Researcher: The target is an ATP phosphoribosyltransferase catalytic domain-containing protein from unclassified Candidatus Saccharibacteria, possibly just one domain: MLPFLIDENADIGFMGSDAYTEIEYTAEGLQTRFEPLGIKIGEMILAAKSGRVARYRRLLDDKQSLVSPMVATKYPVGSARFARERRYDISIKEMISVEAAVIGGECELMFDIRESGQTLKDNKLVIVARAGRVELGGICKDMNAWRMPFDEFKDCFGYNGGET

The starting design is a 71-residue minibinder: PRVSDLERLAEYEYRARVEDDGVRALVYTVLPPLEGGRHRPAEVYFKVDPEHKARANPHLARMFQAMLAAI

Predicted complex (target, then binder):
């Protein structure tokens, strides 16, 4: 994504605010703007195995704890920001397959986007903490040159489609 | 829309050249696995040929849909 923005000089893009958080520092340095489109696509959450939730809630809230649980995530920037804001003491392990890491015991928690909650339910994972709304947005270097065709794009991303 | 030069750059990253009614662009998308077992776009980016930029906006969604169908 960053190589495409920089090396190929993309004119316009669309992404979730979760993905934008990961590149925000570099994007601001390139004077690239992110404009939220008012479309909720999910929520960032911290989750654990269902039998461990109360334990980790207490552990994370205890500011005197010496234990730093390992958090699997593909969002190293967003998870670190969330931990800083909440004063949670965590160790971040960057990876794509975060559910497998928690189920298999490699990590104690995961930090990821929750949409319907079906993946959590299917894997007997339960929310420990909620880290905020995720919205679809447009990103470009020159907002004056580009109209945001966001109504047409929401169906492509499937975030608000399908409910009857 | 016509999709050409479709290339998988990494496990979830795709790039293609797309043409729709004379508007041409290089399109890059990230298509990770999401809830429900389906792949869904997370990101898309367009580099529109300079001569087509002024009229490109109404074509972008259709171009992306065509690329997704080709993947």
């Amino acid at each position: 994504m960053l190589p495409f923005l920089i090396d190929e000089n993309a004119d316009i893009g669309f992404m979730g605010s979760d993905a934008y958080t990961e590149i925000e520092y570099t994007a601001e340095g390139l004077q690239t703007r992110f404009e939220p489109l008012g479309i909720k696509i999910g929520e960032m959450i911290l989750a654990a195995k269902s039998g461990r939730v109360a334990r980790y809630r207490r552990l994370l809230d205890d500011k005197q704890s010496l234990v730093s649980p390992m958090v699997a995530t593909k969002y190293p920037v967003g998870s670190a920001r969330f931990a800083r804001e909440r004063r949670y003491d965590i160790s971040i392990k960057e990876m794509i397959s975060v559910e497998a890491a928690v189920i298999g015991g490699e990590c104690e928690l995961m930090f990821d986007i929750r949409e319907s909650g079906q993946t959590l339910k299917d894997n007997k994972l339960v929310i420990v903490a909620r880290a905020g709304r995720v919205e679809l947005g447009g990103i470009c270097k020159d907002m004056n040159a580009w109209r945001m065709p966001f109504d047409e794009f929401k169906d492509c991303f499937g975030y608000n489609g399908g409910e009857t | 829309p016509r999709v050409s030069d479709l290339e998988r750059l990494a496990e979830y990253e795709y790039r293609a050249r797309v043409e729709d009614d004379g508007v041409r662009a290089l399109v890059y998308t990230v298509l990770p696995p999401l809830e429900g077992g389906r792949h869904r776009p997370a990101e898309v980016y367009f580099k529109v040929d300079p001569e087509h930029k002024a009229r490109a906006n109404p074509h972008l969604a259709r171009m992306f849909q065509a690329m997704l169908a080709a993947i």

How does it sit?

Modeller: Binder Val44, Phe46 and Val48 form backbone hydrogen bonds along the target's Asp11 to Phe14 strand. Binder Leu26, Tyr28 and Tyr45 gather around target Phe4, while the binder's helix covers target Trp146, Phe153 and Cys156. All structures and changes in binding described here are computational estimates rather than measurements.

Researcher: Binder Glu43 touches target Met1, Met15 and Ala19, and Ala56 touches target Trp146. Would Glu43Lys/Ala56Pro help or hurt the interaction?

Modeller: Hurt badly, the prediction says, so the starting design remains the parent sequence. The mutant cannot be placed reliably, leaving its contacts unknown. Proline may disturb the helix, or the charge reversal may be costly.

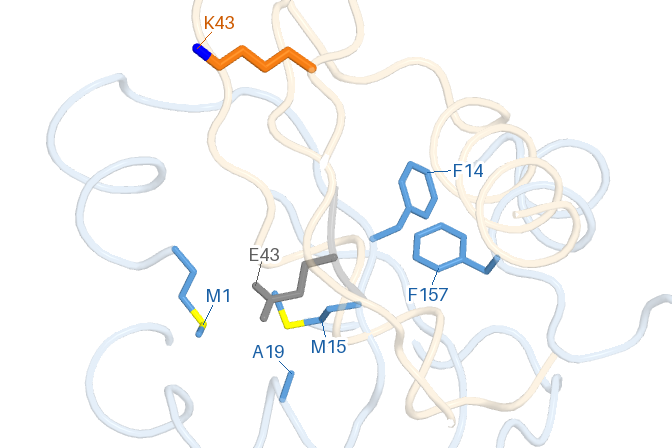
Glu43Lys overlaid on the earlier pose, with the old side chain gray, the new one orange, and target residues including Met1, Met15 and Ala19 blue. Throughout, dashed lines are the polar contacts of just the one model drawn; the text counts only contacts that most of the models share.

Researcher: Binder Glu35 grazes target Gln118 and Thr119, while Asn57 touches target Trp146 and hydrogen-bonds to the Arg147 backbone. What verdict would you give Glu35Asp/Asn57Pro?

Modeller: Favourable; predicted binding goes up, and this becomes the parent sequence. Asp35 hydrogen-bonds to target Ser116 and Thr119, despite nearing the like-charged Glu115. Pro57 keeps target Trp146, which binder Leu60 now also reaches. Either mutation could be responsible.

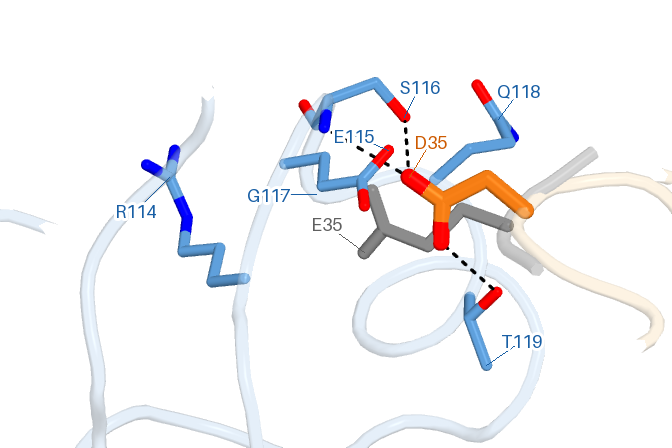
Glu35Asp beside target Glu115, Ser116 and Thr119.

Researcher: Binder Tyr28 rests against target Met1 and Phe4, and Leu60 against target Trp146, Met148 and Phe153. Does Tyr28Ser/Leu60Thr make a better binder?

Modeller: No, a far worse one, as modelled. Ser28 has no lasting contact, and Thr60 keeps only target Phe153. Smaller polar side chains probably leave both hydrophobic patches poorly covered.

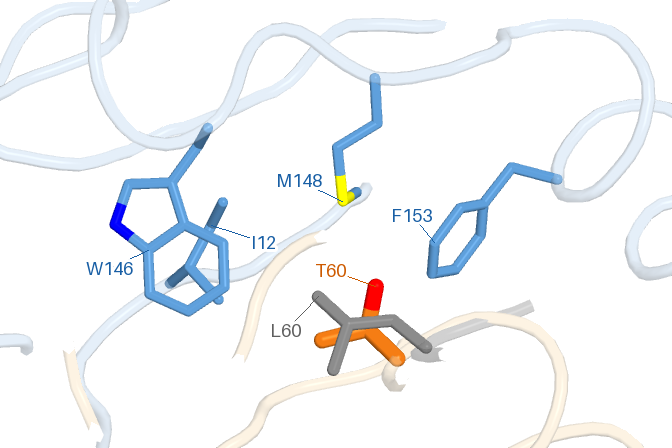
Leu60Thr with target Trp146, Met148 and Phe153.

Researcher: Binder Glu13 has no stable contact, while Ala61 meets target Glu152 and Phe153. With Glu13Gln/Ala61Glu, is binding tightened or loosened?

Modeller: Loosened, by the look of the prediction. Gln13 only brushes target Met1. Glu61 touches target Phe153 and Cys156 but lies near Asp155, so repulsion between the acids may contribute.

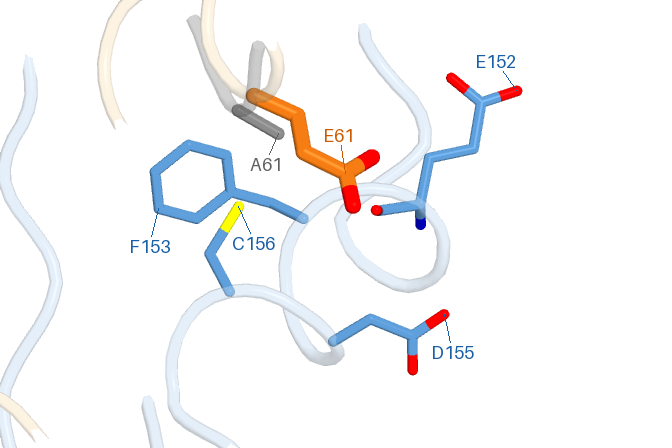
Ala61Glu with target Glu152, Phe153, Asp155 and Cys156.

Researcher: Binder Lys47 touches target Asn9 and Ala10, hydrogen-bonding to the former's backbone, and Gln65 touches target Cys156. Suppose Lys47Glu/Gln65Leu were present. Would this be a poorer binder?

Modeller: Yes, a poorer one is expected. Leu65 retains target Cys156, but Glu47 loses the hydrogen bond and target Ala10. An acid may also be unwelcome near target Asp11.

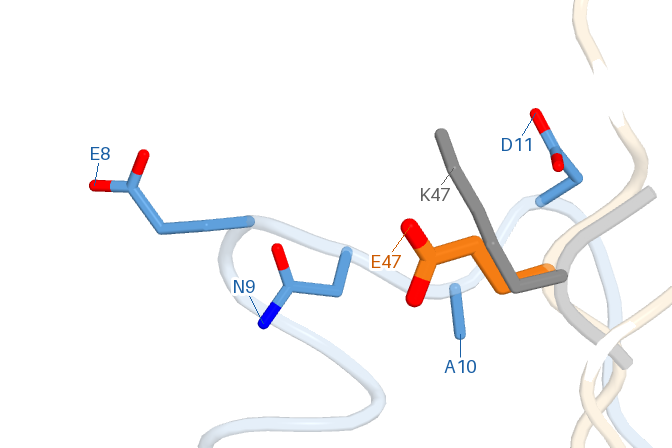
Lys47Glu beside target Asn9, Ala10 and Asp11.

Researcher: Binder Asp35 bonds to target Ser116 and Thr119 near Glu115, binder His39 has no regular partner, and Ala61 meets target Glu152 and Phe153. Is Asp35Gly/His39Leu/Ala61Leu a gain-of-affinity change?

Modeller: Yes, predicted affinity improves, and all three enter the parent sequence. Gly35 and Leu39 make no persistent contact, while Leu61 adds target Cys156. Fuller hydrophobic packing, or relief of repulsion from target Glu115, may outweigh the lost hydrogen bonds.

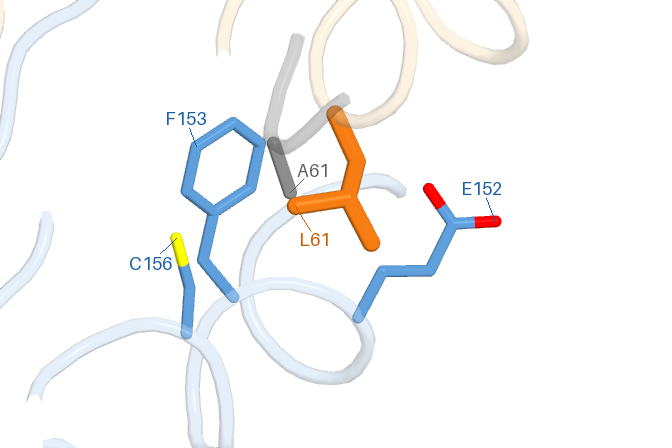
Ala61Leu with target Glu152, Phe153 and Cys156.

Researcher: Binder Pro58 lies against target Met148, and Phe64 against target Phe153 and Cys156. Would Pro58Lys/Phe64Arg help or hurt?

Modeller: Hurt, by a large computed margin. Lys58 scarcely reaches target Met148, and Arg64 trades its partners for target Phe157. Charged side chains seem poorly suited to this nonpolar surface.

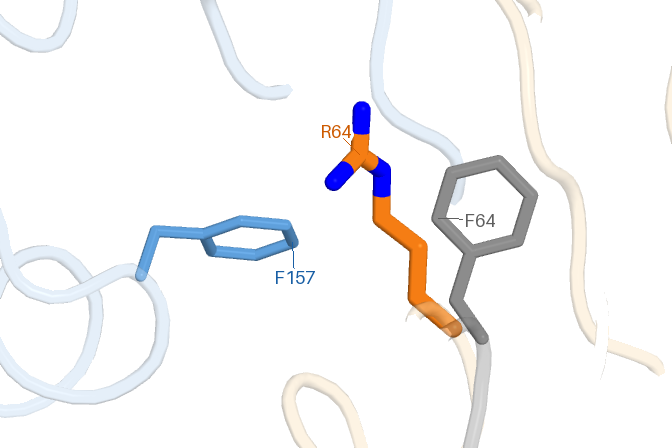
Phe64Arg near target Phe157, with the old binder overlaid on the new pose.

Researcher: Binder Pro41 touches target Phe157, Pro57 touches target Trp146 and Pro149, and Pro58 touches target Met148. Your verdict on Pro41Ala/Pro57Leu/Pro58Ile?

Modeller: Unfavourable; predicted binding drops sharply. Ala41 and Leu57 keep their partners, but Ile58 disengages, and binder Leu60 loses target Trp146 and Pro149. The prolines may hold a backbone shape that positions their neighbours.

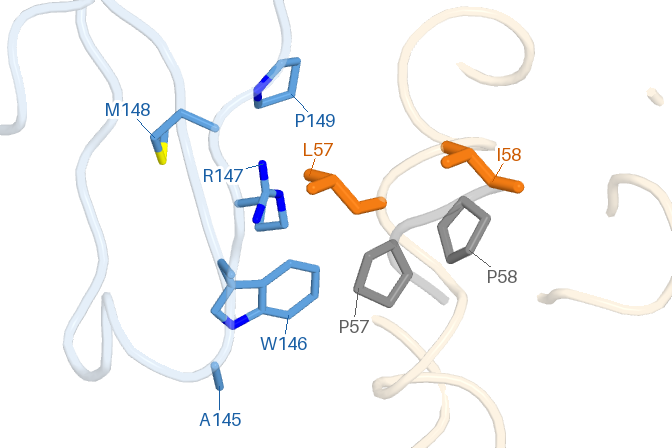
Pro57Leu/Pro58Ile with target Trp146, Met148 and Pro149.

Researcher: Binder Val44 meets target Phe14 and Phe157; Leu60 meets target Ile12, Trp146, Pro149 and Phe153; Phe64 meets target Phe153 and Cys156. Does Val44Ile/Leu60Ile/Phe64Val make a better binder?

Modeller: No, a much worse one is predicted. Ile44 and Val64 keep their partners, while Ile60 exchanges target Ile12 and Pro149 for Met148. Binder Arg40 loses its salt bridge to target Glu115. All three remain hydrophobic, suggesting that shape matters too.

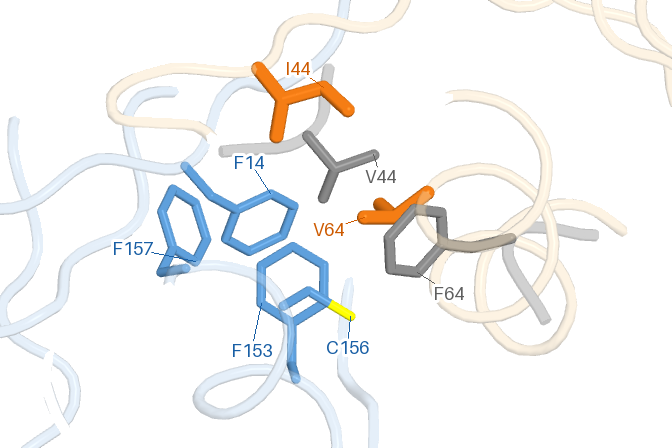
Val44Ile/Phe64Val with target Phe14, Phe153, Cys156 and Phe157.

Researcher: Binder Glu43 touches target Met15, and Val48 touches target Trp146 while its backbone bonds to target Asp11. Does Glu43Trp/Val48Tyr tighten or loosen binding?

Modeller: It loosens considerably in the model. Trp43 adds target Pro3 and Leu5, and Tyr48 keeps the bond but loses target Trp146. Binder Leu26, Tyr28 and Tyr45 all leave target Phe4, so the bulky rings may displace existing packing.

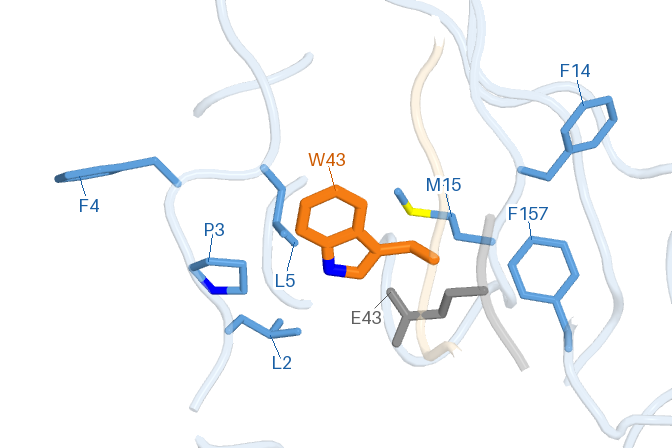
Glu43Trp with target Pro3, Phe4, Leu5 and Met15.

Researcher: Binder Pro32 has no consistent contact, and Tyr45 sits among target Phe4, Leu5, Gly13 and Met15. Suppose Pro32Arg/Tyr45Phe were present. Would the binder be poorer?

Modeller: No, it is predicted to be better, and becomes the parent sequence. Arg32 forms salt bridges with target Asp18 and Glu115. Phe45 adds target Met1, Ala10 and Ile139, perhaps settling more easily without the hydroxyl. Both are plausible contributors.

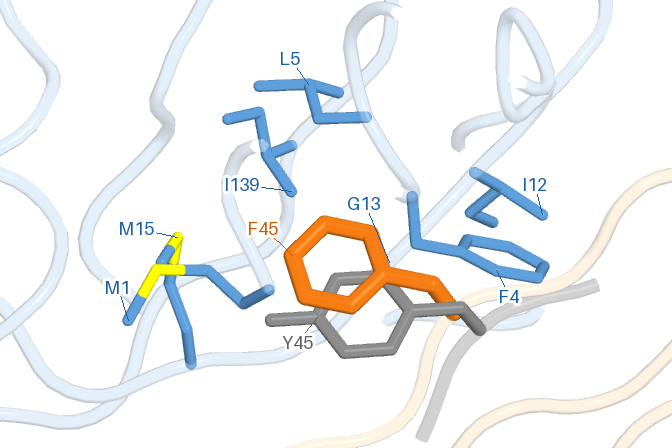
Tyr45Phe among target Met1, Phe4, Leu5, Met15 and Ile139.

Researcher: Binder Arg32 and Phe45 hold those contacts, and Glu43 touches target Met1 and Met15. Is Arg32Asp/Glu43Asp/Phe45Tyr a gain-of-affinity change?

Modeller: No, it greatly reduces computed affinity. Asp32 loses the salt bridges, Asp43 keeps only target Met15, and Tyr45 gives up target Met1, Ala10 and Ile139. Mismatched charge and reduced packing probably combine.

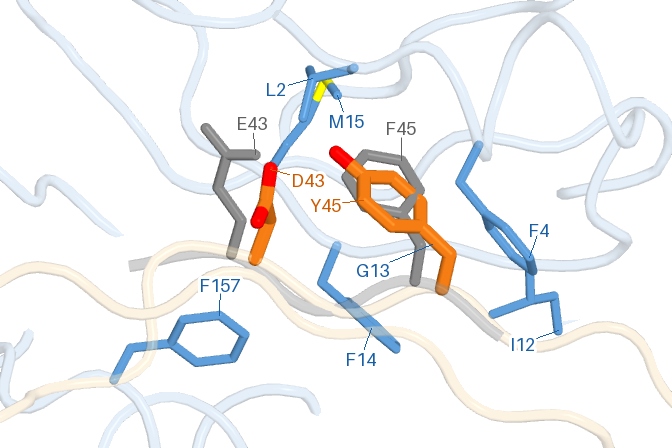
Glu43Asp/Phe45Tyr with target Phe4, Gly13 and Met15.

Researcher: Binder Arg32 pairs with target Asp18 and Glu115, and Ala56 rests on target Trp146. Would Arg32Trp/Ala56Tyr help or hurt?

Modeller: Hurt substantially, as predicted here. Trp32 instead meets target Lys74 and Ile96, while binder Tyr56, Val48 and Lys53 all lose target Trp146. Tryptophan cannot replace the salt bridges, and tyrosine may be too large for alanine's place.

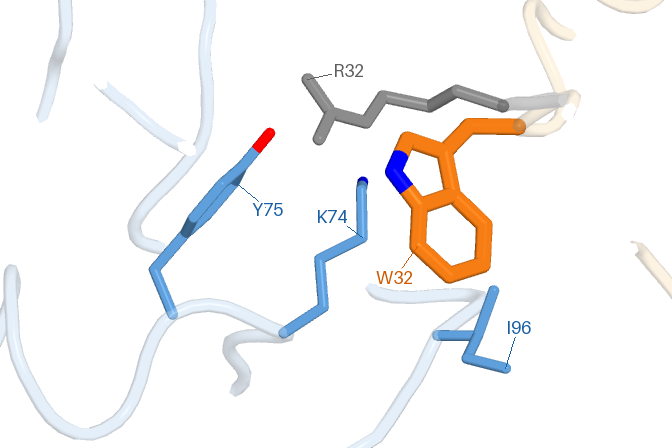
Arg32Trp near target Lys74 and Ile96, with the old binder overlaid on the new pose.

Researcher: Binder Glu43 contacts target Met1 and Met15, and Val44 contacts target Phe14 and Phe153. What verdict would you give Glu43Phe/Val44Ile?

Modeller: Unfavourable; modelled binding falls steeply. Phe43 adds target Ala19 and Ile44 adds target Phe157, but binder Phe45 loses target Ile139 and Leu60 loses target Ile12. Crowding is possible, though the contacts hardly explain so large a drop.

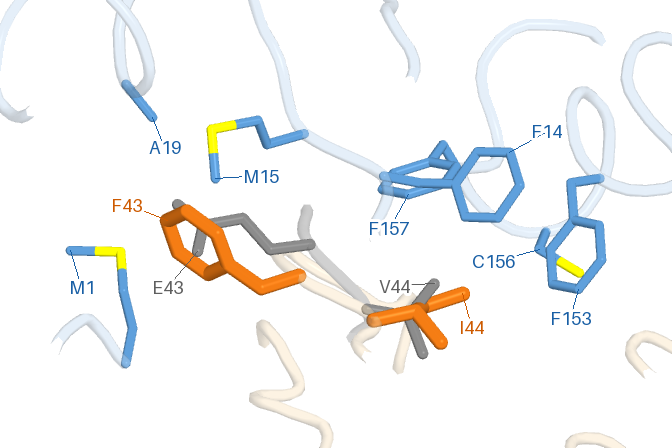
Glu43Phe/Val44Ile with target Phe14, Met15, Ala19 and Phe157.

Researcher: Binder Pro57 nestles against target Trp146, Met148 and Pro149, and Pro58 against target Met148. Does Pro57Asn/Pro58Gln make a better binder?

Modeller: No, a worse one, by prediction. Asn57 touches target Trp146 and Arg147, and Gln58 finds no lasting partner. Proline rings likely cover target Met148 better than these flexible polar side chains.

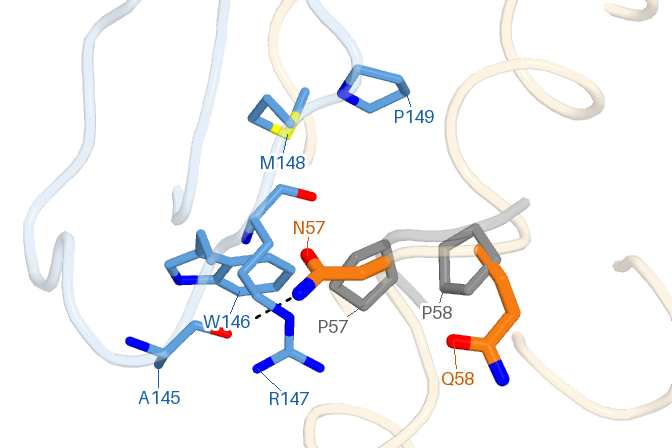
Pro57Asn/Pro58Gln with target Trp146, Arg147 and Met148.

Researcher: Binder Glu43 touches target Met1 and Met15, and Leu60 touches target Ile12, Trp146 and Phe153. With Glu43Tyr/Leu60Ile, is binding tightened or loosened?

Modeller: Loosened, judging by the model. Tyr43 adds target Ala19, and Ile60 swaps target Phe153 for Phe14 and Pro149. Binder Val44 loses its packing against target Phe14 and Phe153, so the new contacts may come at their neighbours' expense.

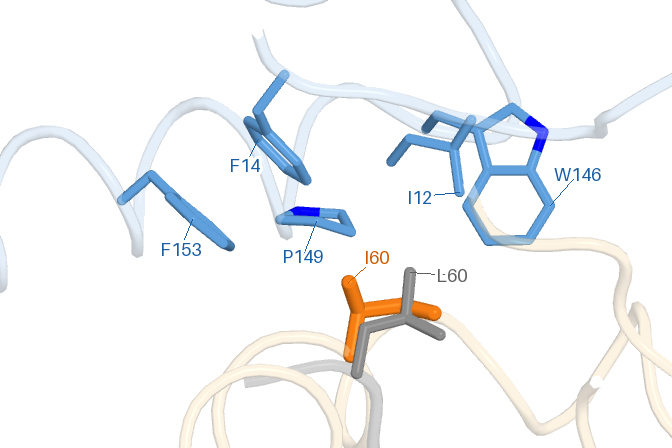
Leu60Ile among target Ile12, Phe14, Trp146, Pro149 and Phe153.

Researcher: Binder Val48 bonds to target Asp11 and touches target Trp146, while Phe64 covers target Phe153 and Cys156. Suppose Val48Lys/Phe64Leu were present. Would the binder be poorer?

Modeller: Yes, far poorer in the prediction. Lys48 keeps only its backbone bond, and Leu64 only target Phe153. Both probably thin the hydrophobic cover, and binder Arg40 also loses its salt bridge.

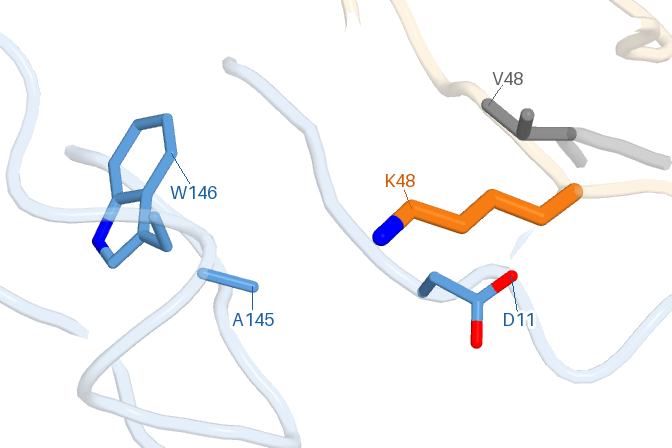
Val48Lys with target Asp11, Ala145 and Trp146.

Researcher: Binder Glu43 meets target Met1 and Met15, and Pro57 meets target Trp146, Met148 and Pro149. Does Glu43Tyr/Pro57Phe gain affinity?

Modeller: No, expected affinity is much reduced. Tyr43 keeps the same partners. Phe57 leaves target Pro149 and reaches Ile12, Phe14 and Phe150, while binder Val44 and Phe46 lose target Phe153. The large ring may wedge that packing apart.

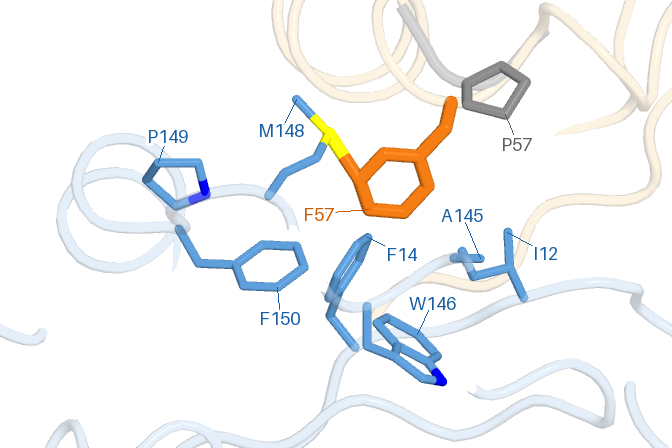
Pro57Phe among target Ile12, Phe14, Trp146 and Phe150.

Researcher: Which design comes out best overall?

Modeller: The one carrying Pro32Arg/Glu35Gly/His39Leu/Tyr45Phe/Asn57Pro/Ala61Leu. It is predicted to bind far better than the start, with a confidently modelled interface: PRVSDLERLAEYEYRARVEDDGVRALVYTVLRPLGGGRLRPAEVFFKVDPEHKARAPPHLLRMFQAMLAAI

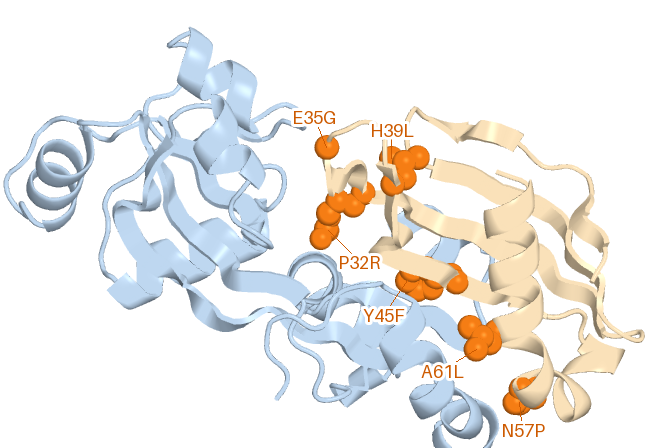
The whole complex, with the target pale blue, the binder pale orange and side chains that differ from the start as orange spheres.

Researcher: What does this target want from a binder?

Modeller: The predictions favour a paired strand flanked by closely fitted hydrophobic side chains. Binder Val44, Phe46 and Val48 supply the backbone bonds, while Leu26, Tyr28 and Phe45 surround target Phe4. On the binder's helix, they favour compact Ala56, Pro57 and Pro58 by target Trp146 and Met148, then Leu60, Leu61 and Phe64 over target Phe153. Positive charge suits the acidic sites, with binder Arg32 pairing with target Asp18 and Glu115, Arg40 with target Glu115, and Lys53 with target Asp11.

They disfavour acids at binder positions 32, 47 and 61, extra bulk at 43, 44, 48, 56 and 57, and even conservative replacements of Leu60 or Phe64. Every mutant combines mutations, so these individual preferences are inferences. Above all, they argue against adding contacts at the cost of the packing around target Phe4, Trp146 and Phe153.